# Editing a minibinder against Cytoplasmic protein

The target is Cytoplasmic protein: MNDEYLNQLYSDIAQIVAETIPEEWEKFYLYGEVVEGKQTSRFYYYPMNRDEPIYSHNIPELFTMSEEEYYRLWNNLLDTMQELKKAFVANKQEPWTNFTMIVDKTGKMNMDFSYEDLSNTDPHERRTIWNYELLGIMPKSNSGRQILQQYLEEKEKEGNS

The starting binder: MLTLRQQYEIMKAEIEEELGVEISDLEDVEQYEIFQEFFFSKKVFKKSDYEELKELLKKKVLQ

Here is the predicted structure of the unmutated complex.
Amino acid sequence: MNDEYLNQLYSDIAQIVAETIPEEWEKFYLYGEVVEGKQTSRFYYYPMNRDEPIYSHNIPELFTMSEEEYYRLWNNLLDTMQELKKAFVANKQEPWTNFTMIVDKTGKMNMDFSYEDLSNTDPHERRTIWNYELLGIMPKSNSGRQILQQYLEEKEKEGNS
Amino acid sequence: MLTLRQQYEIMKAEIEEELGVEISDLEDVEQYEIFQEFFFSKKVFKKSDYEELKELLKKKVLQ
């Protein structure tokens, strides 16, 4: 297994996301997670000429794409992400648990892999932190703000004095 | 056939009744996003998953 196959899988993932977006877009941020017995994904994208991102799971509600068509594309995305993880294992690379893919309209792509054990983590907490770190989204609920506050306090304690 | 939004609105009404609260517009956005992410974490969304998700959302409302 070589870098050409991995790059093809990155491209396949980006292509599925692009196919899922029902309008012109500037940039998307994809979160992918593959662990034993569980896999999921979500993305945000910025529509062309707009400042507010669209949450991927809202696409069927906001556009004419059916929930059935969205699920088909989403399942194709999950299958491709699983193939990517298999390719890492086949290439004797350490298996990641999750990744972030960032792609702009010029095709510039950044991949960032995380190896964190997710088994005892709260998905809502992880999403709140991810949204803040990647998109600058400030949580609006009391629980979200408490999560972010706790996260920032822990991050400061781990930093230099 | 119920859309994902309609399924959420049913659960929200149950939560509001069970807790005696009204979920604000700001909480509602985040609650629906948690609902969606949980729903999309399951290949098959069963009744036990519905009950688990409802308890999760109730806990978040009370925080």

All structures and effects on binding described here are computed, not measured.

## Trial 1: Arg5Glu

Arg5Glu is predicted to weaken binding greatly. In the binder's first helix, Arg5 forms a salt bridge with target Glu61, whereas the variant cannot be placed reliably on the target. Reversing the charge probably turns attraction into repulsion. Arg5 stays.

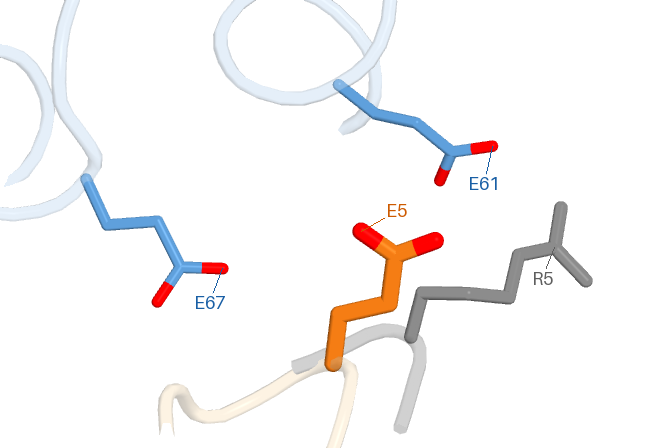
Arg5Glu overlaid on the earlier pose near target Glu61 and Glu67, with the old side chain gray, the new one orange and target residues blue. Throughout, dashed lines are the polar contacts of just the one model drawn; the text follows the consensus of the predictions, so the two can differ.

## Trial 2: Glu37Tyr/Phe39Tyr/Lys43Arg

Glu37Tyr/Phe39Tyr/Lys43Arg leaves predicted binding about the same. In the binder's second helix, position 37 trades salt bridges with target Arg42 and Arg127 for a hydrogen bond to target Glu33 and packing against target Thr40 and Pro123. Binder Tyr39 only grazes target Tyr71, while Arg43, in a loop, gains contacts including a salt bridge with target Asp79. Gains may offset losses, and none of the edits is kept.

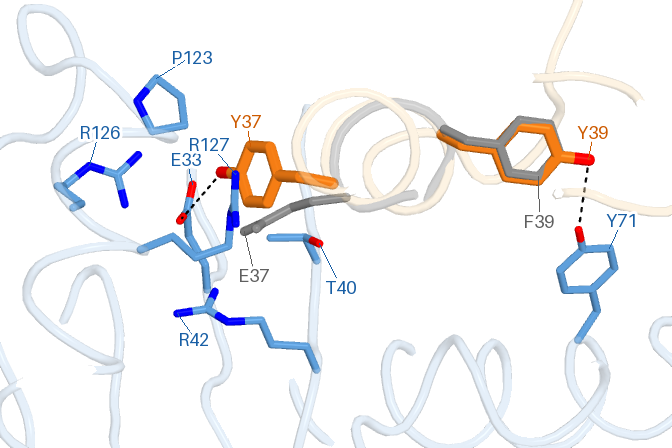
Glu37Tyr and Phe39Tyr, with target Glu33, Thr40, Arg42, Tyr71, Pro123 and Arg127.

## Trial 3: Gln36His

With Gln36His, binding is predicted to weaken. Gln36, in the binder's second helix, lies against target Tyr55 and His57 and hydrogen-bonds to target Asn58 and the His57 backbone. The variant has no dependable bound model, but a rigid ring may be unable to reach the same partners as glutamine's flexible amide. Gln36 remains.

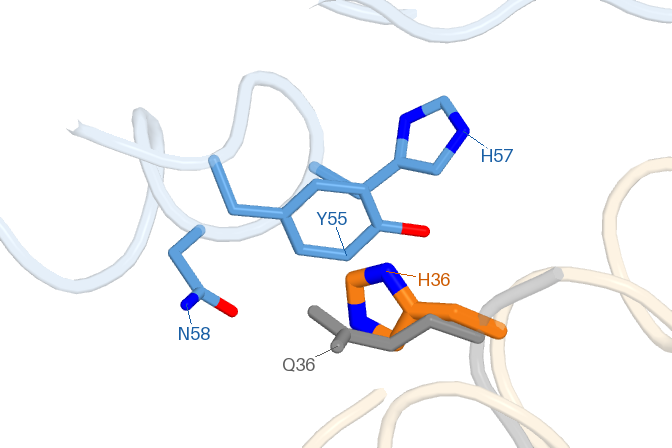
Gln36His beside target Tyr55, His57 and Asn58.

## Trial 4: Leu26Glu

Leu26Glu is predicted to strengthen binding greatly. Both side chains rest against target Lys140 from the second helix. Elsewhere, binder Glu30 gains a hydrogen bond to that lysine's backbone, Glu37 meets target Tyr55, and the Phe40 backbone bonds to target Thr40. A polar residue plausibly suits the lysine's charged surroundings better than leucine does. Glu26 enters the working design.

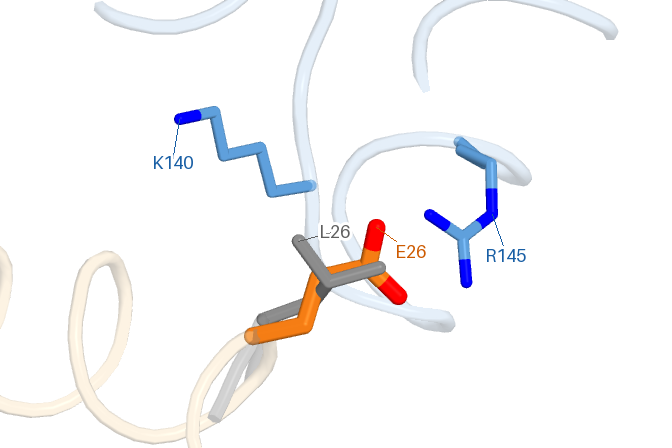
Leu26Glu beside target Lys140 and Arg145.

## Trial 5: Leu4Met/Glu33Gly/Phe40Glu

Together, Leu4Met/Glu33Gly/Phe40Glu are predicted to weaken binding sharply, and no convincing complex emerges. In the working design, the Leu4 backbone bonds to target Glu67, Glu33 pairs with target Arg127, and Phe40 nestles among target His57, Tyr70, Tyr71 and Trp74. Glycine removes a salt bridge and may loosen the helix, while glutamate would put a charge in an aromatic pocket. Their effects cannot be separated, and all three edits are dropped.

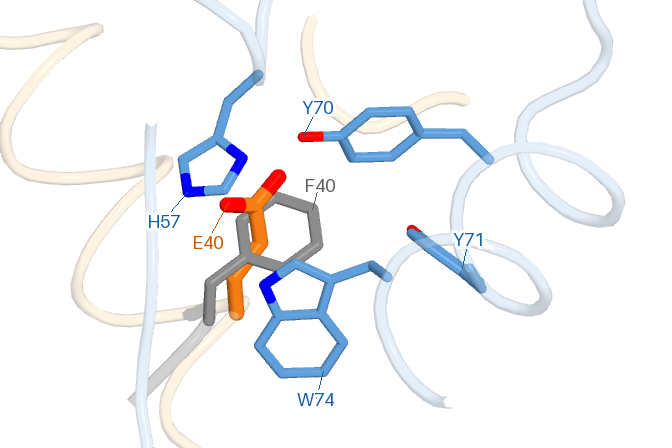
Phe40Glu overlaid on the earlier pose among target His57, Tyr70, Tyr71 and Trp74.

## Trial 6: Lys60Ile

Lys60Ile is predicted to strengthen binding. This third-helix position gives up a salt bridge with target Asp122, still lies against target His124, and gains a backbone hydrogen bond to target Ser143. A compact nonpolar side chain may fit beside the histidine ring better than lysine. Binder Arg5 also loses its salt bridge, so such pairs can evidently be spared. The working design takes Ile60.

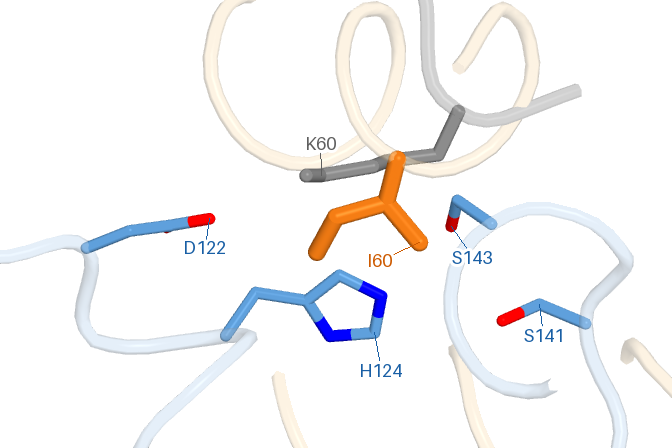
Lys60Ile with target Asp122, His124, Ser141 and Ser143.

## Trial 7: Glu27Ala

Glu27Ala is predicted to weaken binding substantially. Glu27, in the binder's second helix, leans on target Ser141, which alanine scarcely reaches. Farther along, binder Tyr32 loses its packing against target Glu61, and Gln36 shifts its hydrogen bond from the target's His57 backbone to Asn58. The helix may sit differently, though these modest changes do not fully explain so large an effect. Glu27 stays.

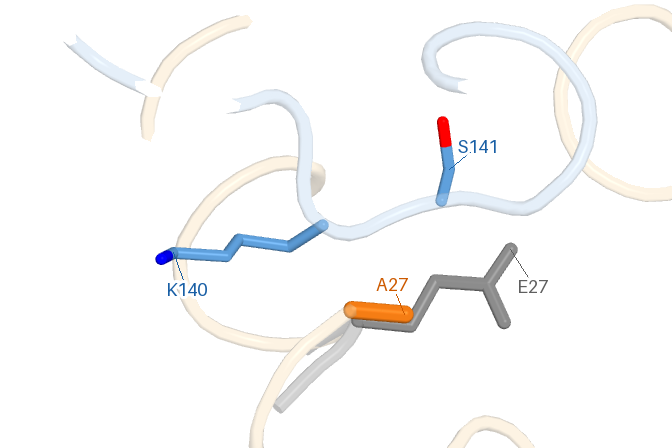
Glu27Ala beside target Lys140 and Ser141.

## Trial 8: Phe39Tyr

On its own, Phe39Tyr makes little difference to predicted binding. Either ring merely brushes target Tyr71, and the added hydroxyl finds no partner on the target. This second-helix position seems to lie at the edge of the interface. The working design keeps Phe39.

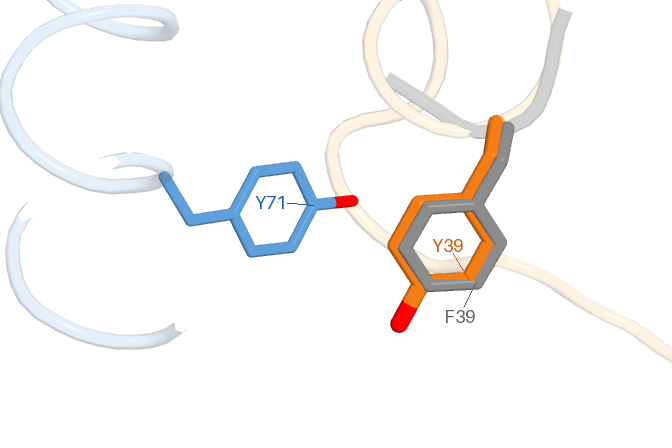
Phe39Tyr next to target Tyr71.

## Trial 9: Ile60Val

After Ile60Val, predicted binding is essentially unchanged. Valine preserves both the packing against target His124 and the backbone hydrogen bond to target Ser143, although binder Gln63 loses touch with that serine. The smaller branched side chain appears sufficient but offers no advantage, so Ile60 remains.

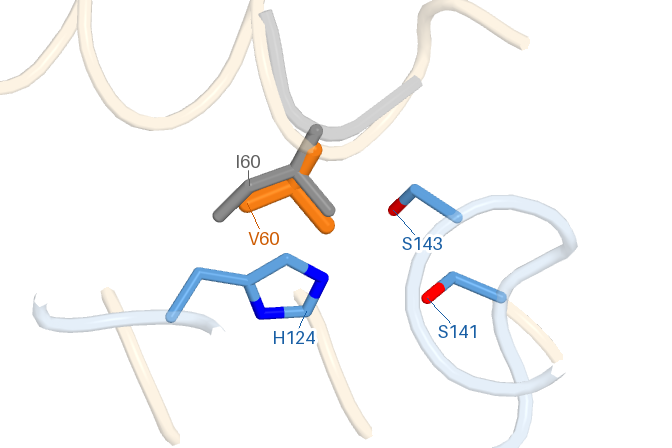
Ile60Val with target His124, Ser141 and Ser143.

## Trial 10: Tyr32Ser

Tyr32Ser is predicted to weaken binding. From the binder's second helix, Tyr32 lies against target Glu61 and hydrogen-bonds to it, whereas serine makes no lasting contact. Both have a hydroxyl, so the ring's reach and surface probably matter. Binder Gln36 again trades its bond to the target's His57 backbone for one to Asn58. Tyr32 is retained.

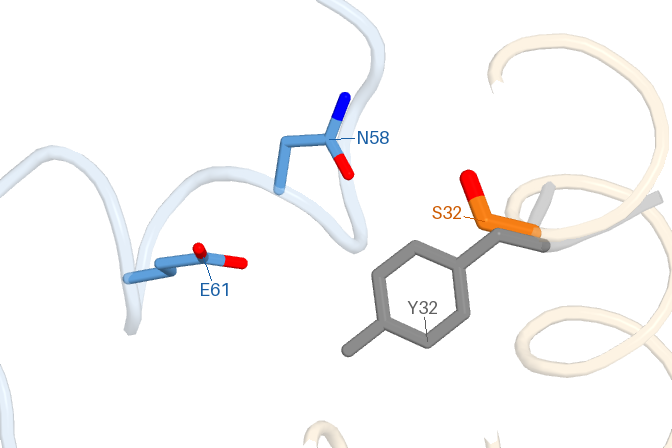
Tyr32Ser near target Asn58 and Glu61.

## Trial 11: Lys43Arg

Lys43Arg alone leaves predicted binding about level. This loop residue keeps its backbone hydrogen bond to target Tyr71, and arginine adds a hydrogen bond to target Gln39 and a salt bridge with target Asp79. These new polar contacts may only just repay the cost of shedding water and immobilizing a long side chain. Lys43 stays.

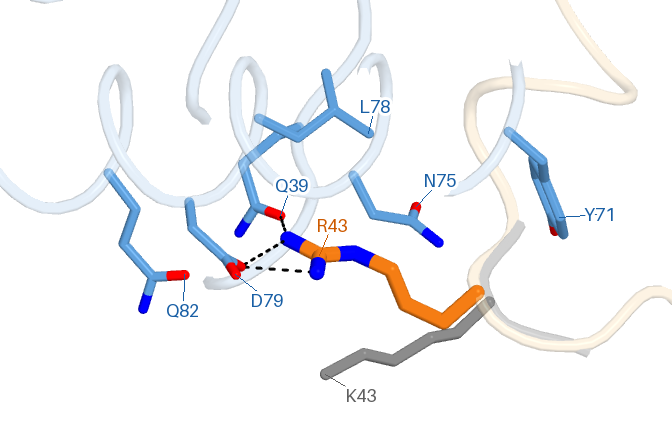
Lys43Arg with target Gln39, Tyr71, Asn75, Leu78, Asp79 and Gln82.

## Trial 12: Glu26Asn

Glu26Asn has no clear effect on predicted binding. In the current working design, Glu26 touches target Lys140 and also forms a salt bridge with target Arg145. Neutral asparagine keeps only the lysine contact. This suggests that the earlier gain from replacing leucine owes more to polarity than to negative charge. The edit is not adopted.

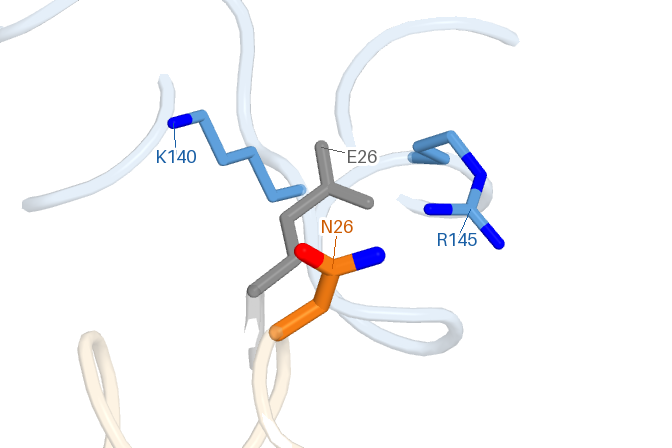
Glu26Asn beside target Lys140 and Arg145.

## Trial 13: Leu4Val/Glu26Asp/Phe40Tyr

The combination Leu4Val/Glu26Asp/Phe40Tyr is predicted to strengthen binding. In the first helix, Val4 keeps the backbone bond to target Glu67 and adds packing there. The shorter Asp26 loses the bridge to target Arg145 and hardly reaches target Lys140, while Tyr40 occupies the same aromatic pocket as phenylalanine. Binder Arg5 also regains its bridge to target Glu61. A closer fit of the first helix may contribute, but no single edit can be credited. All three join the working design.

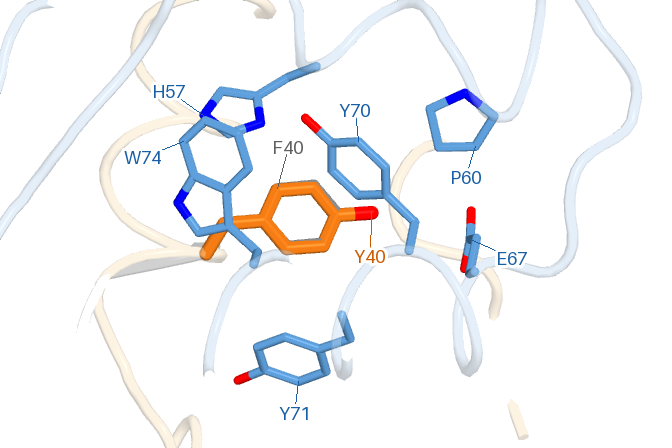
Phe40Tyr among target His57, Pro60, Glu67, Tyr70, Tyr71 and Trp74.

## Trial 14: Glu30Lys/Lys43Gln/Glu52Gly

With Glu30Lys/Lys43Gln/Glu52Gly, binding is predicted to weaken greatly, and the binder's placement becomes uncertain. Beforehand, Glu30 in the second helix hydrogen-bonds to the target's Ser141 side chain and the backbone of Lys140 and Ser141. Lys43 pairs with target Asp79, and Glu52 in the third helix just skims target Lys38. Lysine's side chain cannot accept hydrogen bonds as glutamate's does, making position 30 a likely cause, though the lost charge at 43 or a helix loosened by glycine could contribute. None is kept.

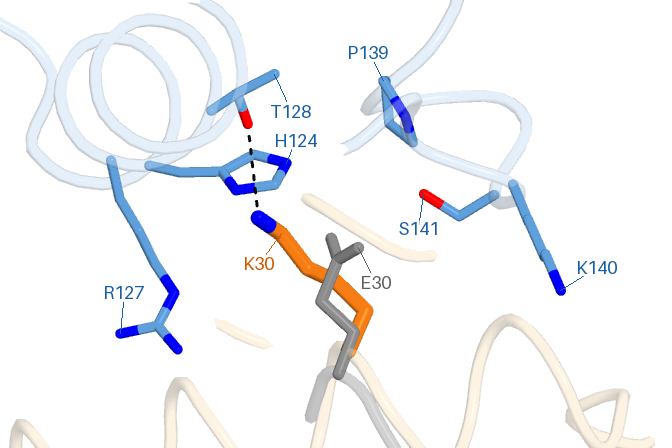
Glu30Lys with target His124, Arg127, Thr128, Pro139, Lys140 and Ser141.

## Trial 15: Val4Lys/Glu30Thr/Tyr40His

Val4Lys/Glu30Thr/Tyr40His is predicted to weaken binding. Lys4 adds a salt bridge with target Glu67, but Thr30 touches target Ser141 without any of glutamate's hydrogen bonds, and the smaller His40 ring loses target Tyr71. Binder Gln36 also lets go of the target's His57 backbone. These losses apparently outweigh the new bridge, although each edit's share is unknown. The working design is unchanged.

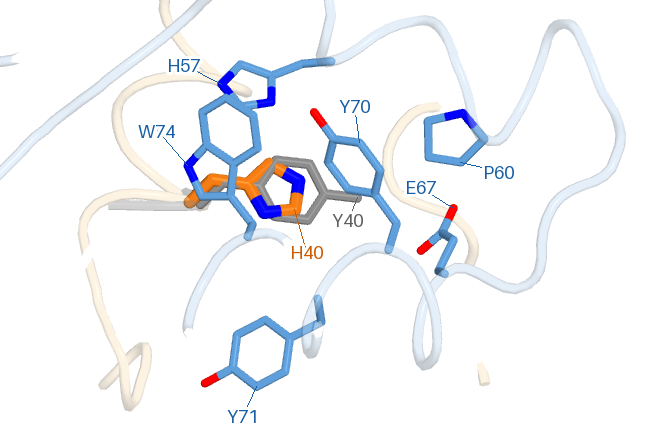
Tyr40His among target His57, Pro60, Glu67, Tyr70, Tyr71 and Trp74.

## Trial 16: Glu52Asp

Under Glu52Asp, predicted binding holds steady. Binder Glu52 makes only glancing contact with target Lys38, and the shorter aspartate has no consistent partner. With the charge preserved, there is probably little to lose. Glu52 remains.

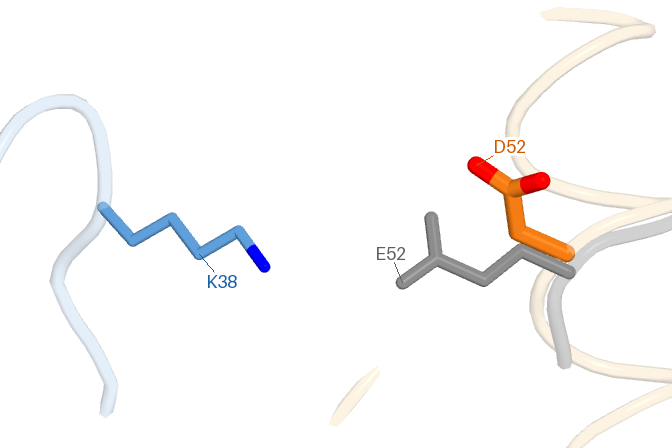
Glu52Asp near target Lys38.

## Trial 17: Ser24Asp/Val29Ile/Ser48Asp

Ser24Asp/Val29Ile/Ser48Asp is predicted to leave binding much as it is. Binder positions 24, in a loop, and 48, in the third helix, make no persistent target contact before or after, so the added charges seem to find nothing to pair with. At 29, in the second helix, either side chain rests against target Lys140. The edits are set aside.

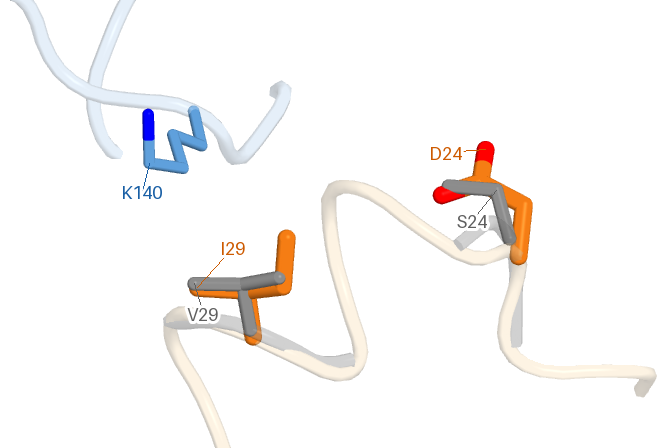
Val29Ile and Ser24Asp, with target Lys140.

## Trial 18: Val29Ile

Val29Ile by itself brings no appreciable change in predicted binding. Isoleucine meets target Lys140 as valine does, and its extra carbon appears to add no useful contact. Val29 stays.

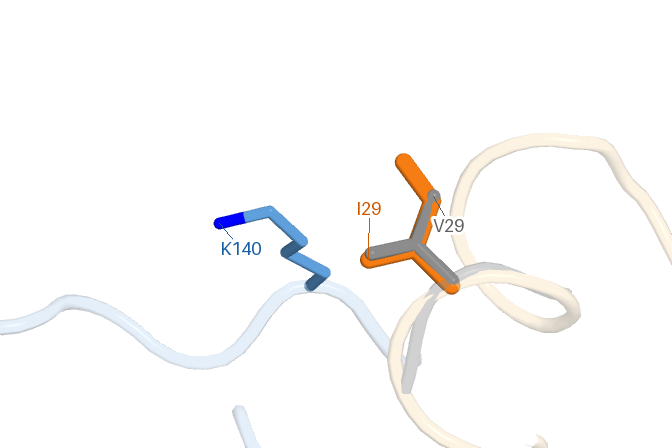
Val29Ile beside target Lys140.

## The resulting design

The best design overall carries Leu4Val/Leu26Asp/Phe40Tyr/Lys60Ile. Its interface is modelled with confidence, and it is predicted to bind much more strongly than the starting binder.

Its sequence: MLTVRQQYEIMKAEIEEELGVEISDDEDVEQYEIFQEFFYSKKVFKKSDYEELKELLKKIVLQ

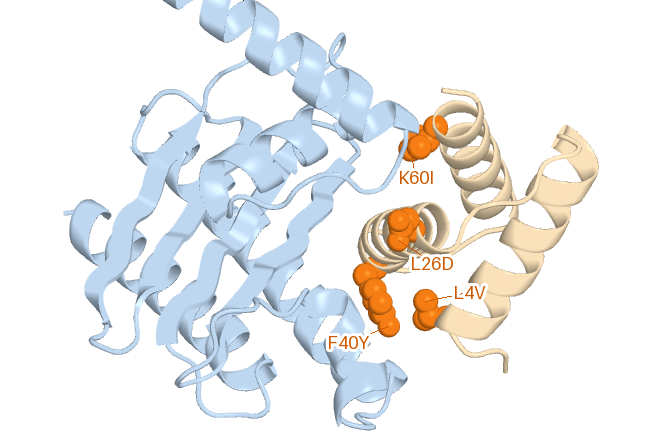
The whole final complex, with the target pale blue, the binder pale orange and side chains that differ from the start as orange spheres.

## What this target wants from a binder

The predictions favor an interface carried by the binder's second helix. At one end, Glu27 and Glu30 meet the target loop around Lys140 and Ser141, with a polar residue, not necessarily charged, preferred to leucine at 26. At the other, phenylalanine or tyrosine at 40 fills the pocket of target His57, Tyr70, Tyr71 and Trp74. Between them, Tyr32 reaches target Glu61, and Gln36 bonds to the target's His57 backbone. Binder Glu33 and Glu37 face the basic patch of target Arg42 and Arg127, though neither is tested alone and tyrosine at 37 is tolerated in one combination.

Outside that helix, the predictions favor arginine over glutamate at 5, near target Glu61, and a branched nonpolar residue at 60, against target His124. Conservative edits at binder positions 29, 39, 43 and 52 change little, even when they add contacts.

The predictions argue against reversing the charge at 5, cutting back the side chains at 27 or 32, and placing histidine at 36. Less certainly, because the evidence comes from combined edits, they disfavor lysine or threonine at 30, glycine at 33, and glutamate or histidine at 40.